Student: The target is a bacterial Hpt domain-containing protein, with this sequence: MLNQQTRRDPQPAISVQIDESLKDLIPGFLENRKKDVEKIRLALEQADFSVIQTLGHRMKGDGGGYGFDGIGEIGAALELAAARRDCESIHRQLAKLADYLDRIHITYVS

The starting minibinder is: SPARAAAAARNPRGRRLFRRLRRVKRAIREAARRDGGDPEVRKMLEGLRGLVPVVREEVEFYEFDTAERLLDAMEKKLS

Predicted structure:
Amino acid sequence: MLNQQTRRDPQPAISVQIDESLKDLIPGFLENRKKDVEKIRLALEQADFSVIQTLGHRMKGDGGGYGFDGIGEIGAALELAAARRDCESIHRQLAKLADYLDRIHITYVS
Amino acid sequence: SPARAAAAARNPRGRRLFRRLRRVKRAIREAARRDGGDPEVRKMLEGLRGLVPVVREEVEFYEFDTAERLLDAMEKKLS
Repeated sequence: MLNQQTRRDPQPAISVQIDESLKDLIPGFLENRKKDVEKIRLALEQADFSVIQTLGHRMKGDGGGYGFDGIGEIGAALELAAARRDCESIHRQLAKLADYLDRIHITYVS
Repeated sequence: SPARAAAAARNPRGRRLFRRLRRVKRAIREAARRDGGDPEVRKMLEGLRGLVPVVREEVEFYEFDTAERLLDAMEKKLS
């Protein structure tokens, strides 16, 4: 019945419904969020919390506005952690962002 | 930020995009006043309201192409 050697543990997809009118903007938006993961990683290595705070702030607003509530929440947490210079929280949020971007499944709705 | 907004408004394209955004905000308010209780219209208007600050920030950061594409999409929904 089960083939444990080829078994995949189901990972919960993160379902996101996005307004159809934004469809053409979404690939660029998500690519920029993937670039933000690397920008934040580099900024953290350089202890540049100002960059992290700015990117977190923008992600908070952009994520929510586009309909990616998970990105908006991570952005808010990054902004706060950067203001506190809380490296451990920044690492956790960065991992959450990378995971979120890998797991979303978008449905475009009118 | 007031400082970023003032800087972007000194740029002619930034100023024009802020003007377009003000017109869209007005159109959203007018559509809300005429709303007869249709939940699809209310959901659309709430989505548009959520994009207003996104457009504002894109203009403030000189991302004019992105701001313009967002405004294009918003205006289409309102037409």

Where do they meet?

Tutor: Binder helices 3 and 4 lie against a mostly helical site. The target offers nonpolar surface at L22, L25 and Y66, exposed backbone at G64 and G65, and charges at D19, R58 and D62. These structures and binding outcomes all come from prediction, not experiment.

Student: Trial 1 makes L51→F, E57→T and E58→Q in helix 3. L51 rests on target L22 and G65, E57 lies against target R58, and E58 forms a salt bridge with it.

Tutor: The variant is predicted to bind far worse, with no reliable placement on the target. Phenylalanine may crowd the site, but the mutations cannot be judged separately.

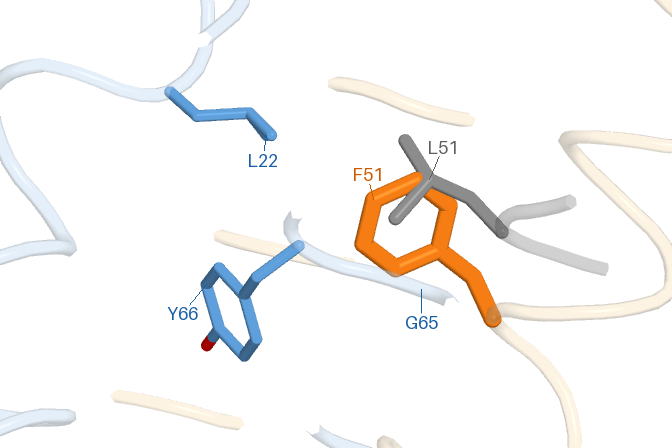
Binder L51→F near target L22, G65 and Y66, with the old side chain gray, the new one orange and target residues blue. Each close-up shows one of several predicted models, with close polar atoms joined by dashes; some don't hold up in repeat predictions, and the text doesn't count them.

Student: Trial 2 combines R13→E, R23→E, E40→R and E58→Y. Only E58 has a steady contact, its bridge to target R58.

Tutor: The set is predicted to be harmless but no better, so the start remains the current lead. Y58 lies against target Y66 and hydrogen-bonds to it and D62. Binder E63 pairs with target R58, while binder L70 loses its packing. Gains and losses may cancel.

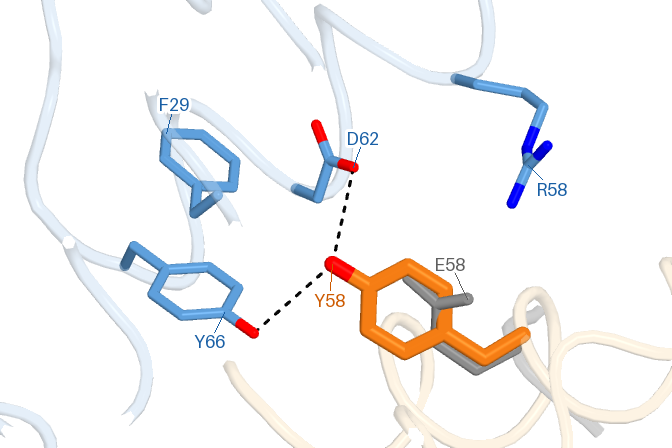
Binder E58→Y with target F29, R58, D62 and Y66.

Student: Trial 3 tries L51→E, E57→Q and F61→V. L51 covers target L22 and G65, while E57 and F61 lean on target R58.

Tutor: The modelled interaction gets much weaker, and the binder's position becomes uncertain. Burying a charge at 51 or losing the ring at 61 could each be costly.

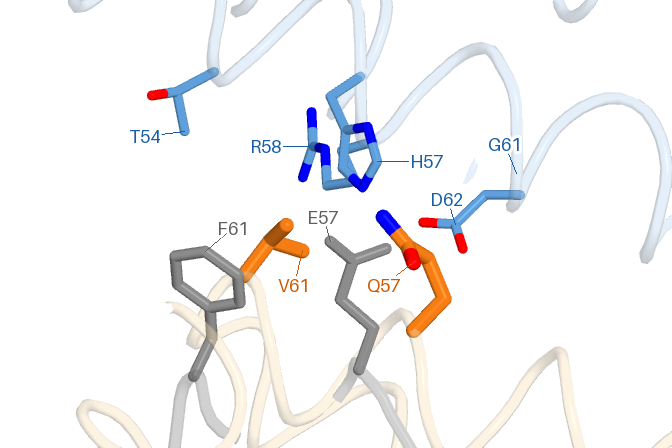
Binder E57→Q and F61→V with target T54, H57, R58, G61 and D62.

Student: Trial 4 has G50→K, V54→I and K77→R. G50 grazes target G65, V54 sits against target D62, and K77, in helix 4, touches target S21 and bridges to D19.

Tutor: These are expected to reduce affinity sharply, leaving no dependable pose. Every side chain grows, so crowding is plausible, though its location is unclear.

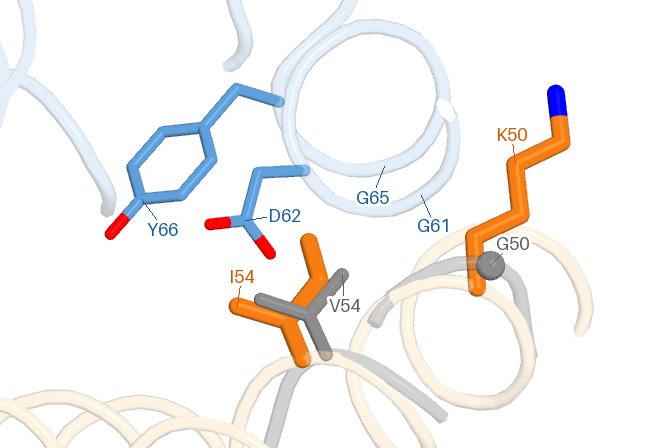
Binder V54→I and G50→K with target G61, D62, G65 and Y66.

Student: Trial 5 is L70→V alone. This helix 4 leucine nestles against target L25 and Y66.

Tutor: It is predicted to bind worse. V70 keeps L25 but loses Y66, and binder A73 comes away from target S21. Valine is probably too short to span this nonpolar patch.

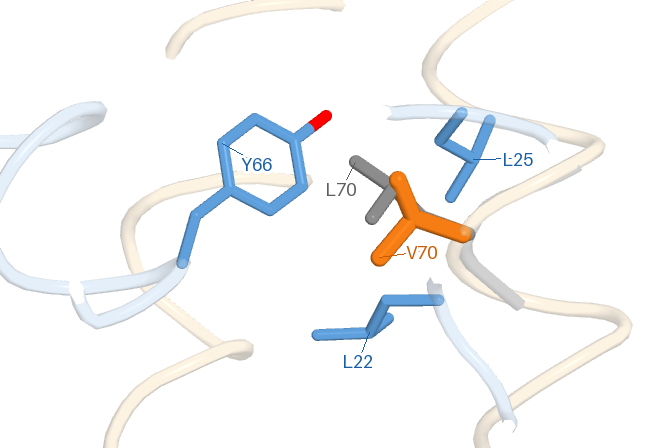
Binder L70→V with target L22, L25 and Y66.

Student: Trial 6 makes K77→H, replacing the lysine that meets target D19 and S21.

Tutor: That is predicted to be very harmful. H77 only brushes those residues, and binder R69 loses its hydrogen bond to the backbone of target D24. The ring may sit poorly here and disturb helix 4.

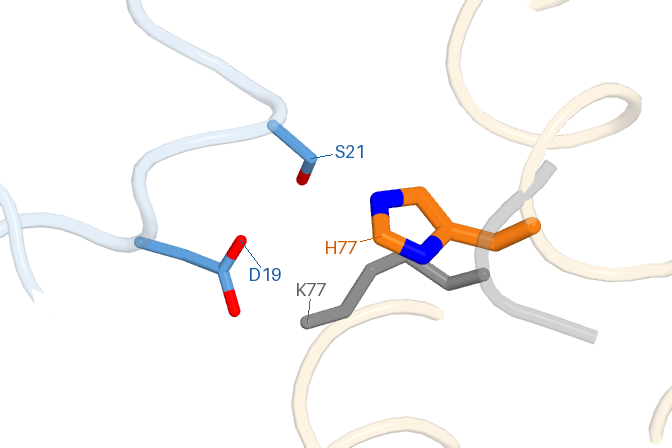
Binder K77→H with target D19 and S21.

Student: Trial 7 brings L51→I, E57→P, F61→E and L70→F. The leucines cover target L22, G65, L25 and Y66 between them, and E57 and F61 contact target R58.

Tutor: A large drop in affinity is expected, and no convincing complex emerges. Proline could disrupt helix 3, but the reshaped nonpolar contacts are also suspects.

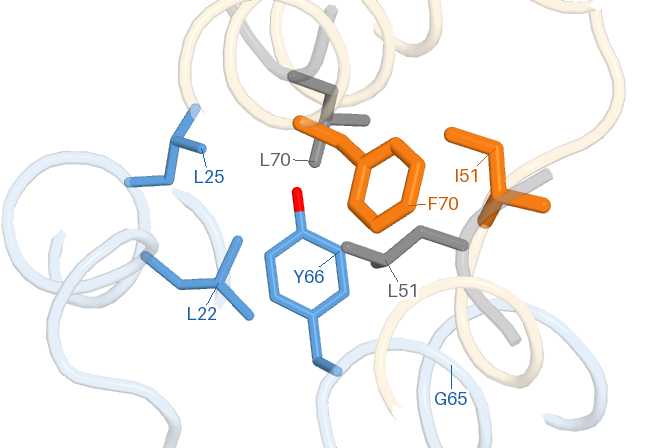
Binder L51→I and L70→F, laid onto the earlier design's pose, with target L22, L25, G65 and Y66.

Student: Trial 8 joins E57→Q, A73→T and K77→T. E57 sits on target R58, near the similarly charged D62. A73 and K77 touch target S21, and K77 also pairs with D19.

Tutor: The modelled interaction gets weaker. Q57 hydrogen-bonds to target D62 and the R58 backbone, and T73 keeps S21, but T77 loses D19. The helix 4 changes may outweigh the new bonds.

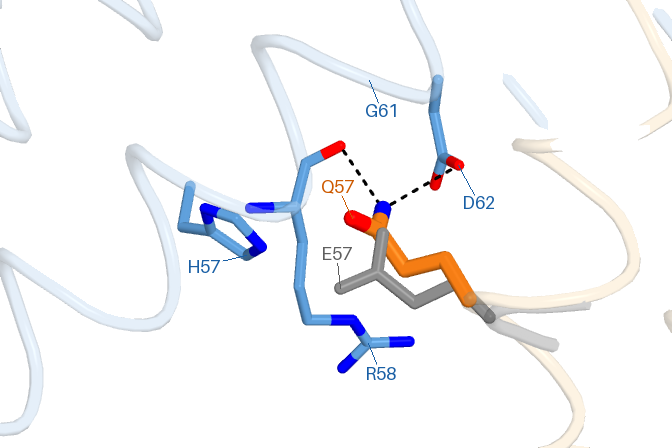
Binder E57→Q with target H57, R58, G61 and D62.

Student: Trial 9 takes E57→Q by itself, again replacing the acid beside target R58 and D62.

Tutor: This is expected to enhance affinity, and it becomes the current lead. Q57 makes the same hydrogen bonds, probably benefiting because an amide can donate them where a carboxylate cannot. Binder V54 takes over target G65 from binder L51. The comparison also puts trial 8's loss on the two threonines, singly or together.

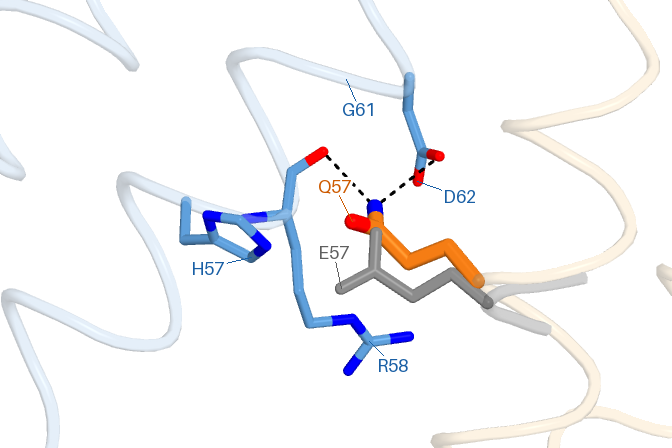
Binder E57→Q with target H57, R58, G61 and D62.

Student: Trial 10 adds E58→Y, replacing the glutamate that bridges to target R58.

Tutor: Predicted binding is far worse. Y58 packs against and hydrogen-bonds to target Y66, but binder L51, V54 and Q57 lose their links to target L22, G65 and D62, respectively. The ring may displace its neighbors. It was tolerated in trial 2, so its effect seems to depend on the surrounding sequence.

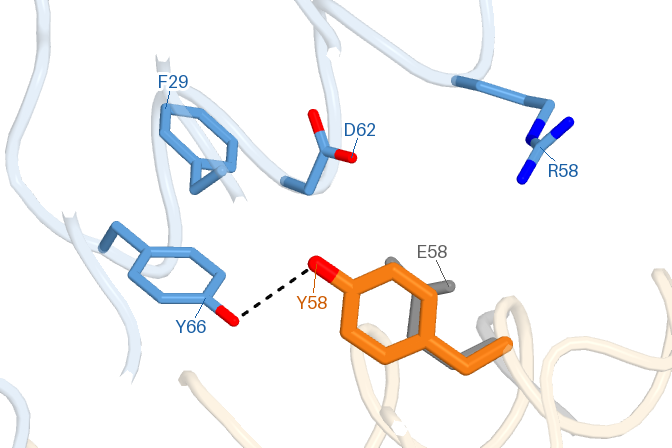
Binder E58→Y with target F29, R58, D62 and Y66.

Student: Trial 11 makes L51→V, Q57→I, L70→R and A73→K. On the target, L51 touches L22, Q57 bonds to R58 and D62, L70 covers L25 and Y66, and A73 skims S21.

Tutor: The combination is predicted to be severely harmful, and its docking is uncertain. Isoleucine cannot make glutamine's side-chain hydrogen bonds, and arginine brings charge to a nonpolar patch. Either could contribute.

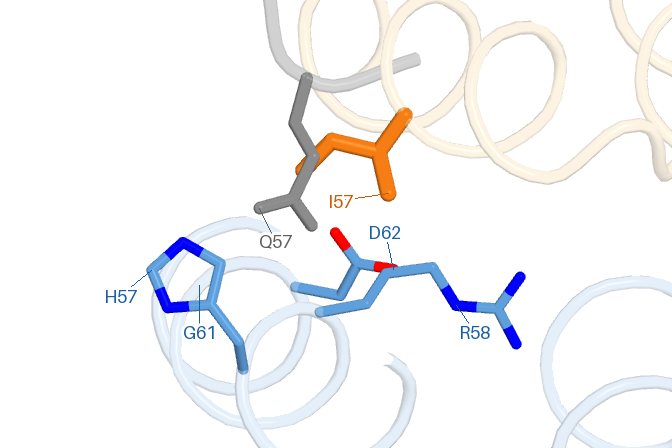
Binder Q57→I with target H57, R58, G61 and D62.

Student: Trial 12 has R4→Y, V54→I, F61→W and K77→F. R4 has no steady partner. V54 fits against target D62, G65 and Y66, F61 against T54 and R58, and K77 against D19 and S21.

Tutor: The modelled interaction weakens greatly, with no trustworthy pose. Extra bulk at the interface may be responsible, but no mutation is isolated.

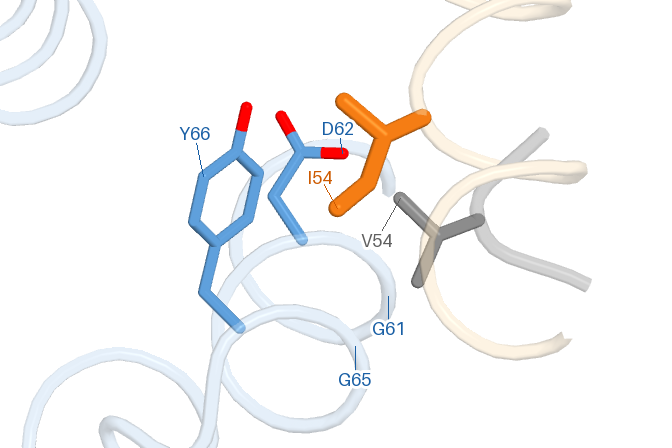
Binder V54→I with target G61, D62, G65 and Y66.

Student: Trial 13 tries V54→I, E63→S and L70→F. V54 and L70 both meet target Y66, while E63, in a loop, lightly touches target R58.

Tutor: It is predicted to bind much worse and finds no settled position. V54→I keeps appearing in such variants, which suggests little spare room against target G65, although it always comes with other mutations.

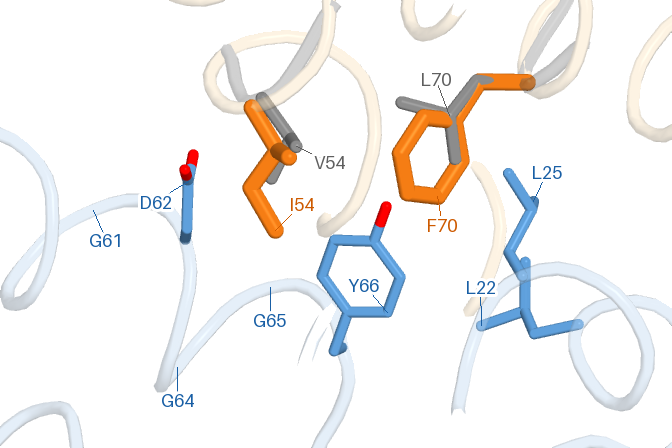
Binder V54→I and L70→F, laid onto the earlier design's pose, with target L22, L25, G61, D62, G64, G65 and Y66.

Student: Trial 14 is K77→Y, at the lysine that bridges to target D19 and rests on S21.

Tutor: Expected affinity falls steeply. Y77 hydrogen-bonds to D19 and keeps S21, yet binder R69 loses target D24 and binder L70 loses target Y66. As with histidine, an aromatic ring here may shift helix 4.

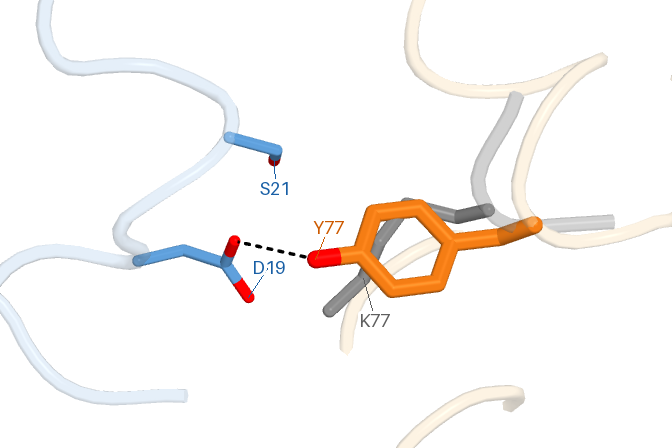
Binder K77→Y with target D19 and S21.

Student: Trial 15 combines G50→K, Q57→D, E58→L and K77→P. G50 is just within reach of target G65, Q57 bonds to target R58 and D62, and E58 and K77 bridge to target R58 and D19, respectively.

Tutor: Together they are predicted to be helpful, and all carry into the current lead. D57 now bridges to target R58, though it sits near the negative D62. K50 grazes target G64 and G65, L58 brushes Y66, and P77 has no steady contact. Binder L51 gains target G65 and Y66. Closer packing may explain the gain, but no single mutation earns the credit. The old salt bridges are apparently dispensable here.

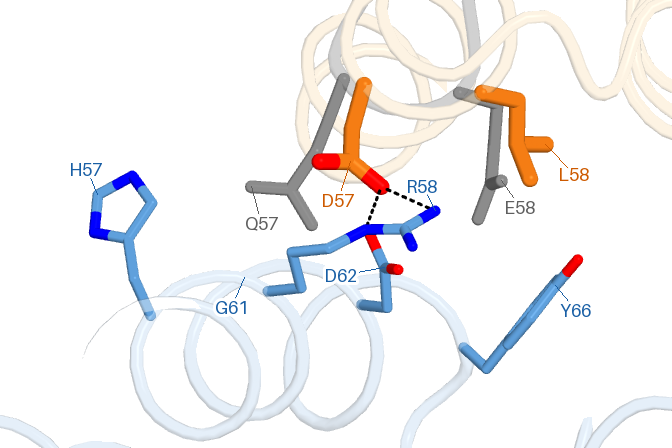
Binder Q57→D and E58→L with target H57, R58, G61, D62 and Y66.

Student: Trial 16 makes K50→T, V54→Y, D57→E and F61→E. On the target, K50 skims G64 and G65, V54 meets D62, G65 and Y66, D57 pairs with R58, and F61 covers T54 and R58.

Tutor: The modelled interaction becomes far weaker, without a credible pose. Tyrosine may not fit valine's space, and glutamate gives up phenylalanine's broad packing surface.

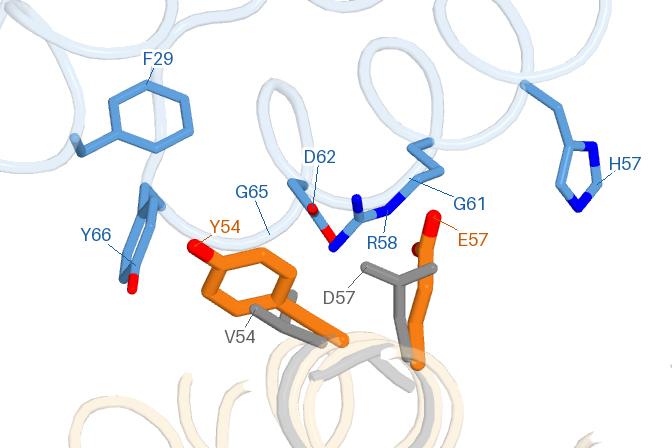
Binder V54→Y and D57→E, laid onto the earlier design's pose, with target F29, H57, R58, G61, D62, G65 and Y66.

Student: Trial 17 has A7→R, K50→R and A73→V. A7 lacks a steady contact, K50 grazes target G64 and G65, and A73 just reaches target S21 and L22.

Tutor: This variant is predicted to bind better and becomes the current lead. R50 hydrogen-bonds to the target G64 backbone and forms a salt bridge with D69. V73 settles against target S21, R7 finds no steady partner, and binder L51 loses target G65. Arginine's reach and valine's added surface are both plausible contributors.

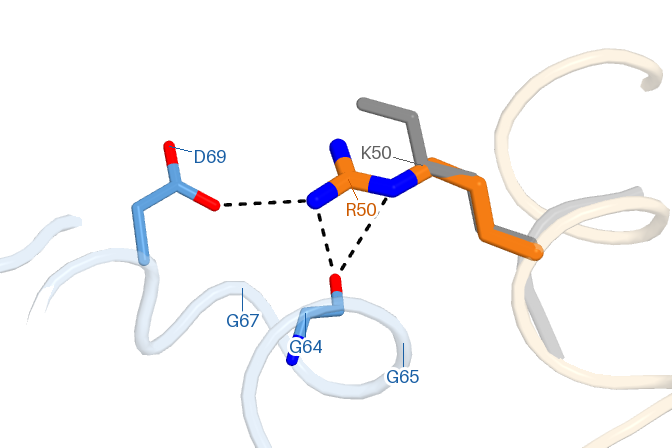
Binder K50→R with target G64, G65, G67 and D69.

Student: Which design is best overall?

Tutor: The one from trial 17, predicted to bind far better than the start, with a confidently modelled interface. It carries A7→R, G50→R, E57→D, E58→L, A73→V and K77→P.

Its sequence is: SPARAARAARNPRGRRLFRRLRRVKRAIREAARRDGGDPEVRKMLEGLRRLVPVVRDLVEFYEFDTAERLLDVMEKPLS

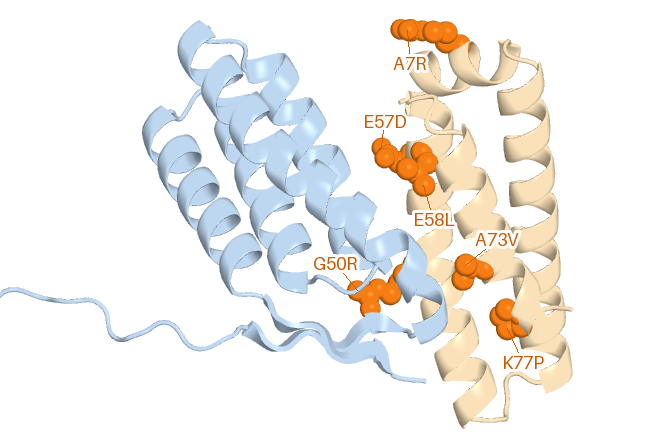
The final complex, with the target pale blue, the binder pale orange and side chains that differ from the start as orange spheres.

Student: What does this target want from a binder?

Tutor: The predictions favor modest nonpolar side chains around target Y66: binder L51, V54 and L70, with L70 also reaching target L25. Binder F61 supplies a ring against target T54 and R58, R69 rests on target L25, and V73 meets target S21. Around these, they favor arginine at 50 for target G64 and D69, and acids at 57 and 63 for target R58. Glutamine also suits 57, and is the only gain shown in isolation.

They disfavor shortening L70, aromatic rings at 77 and, depending on context, tyrosine at 58. Enlarging V54, replacing L51 or F61, and putting bulk or charge at 70 also look risky, though that evidence comes only from combined mutations.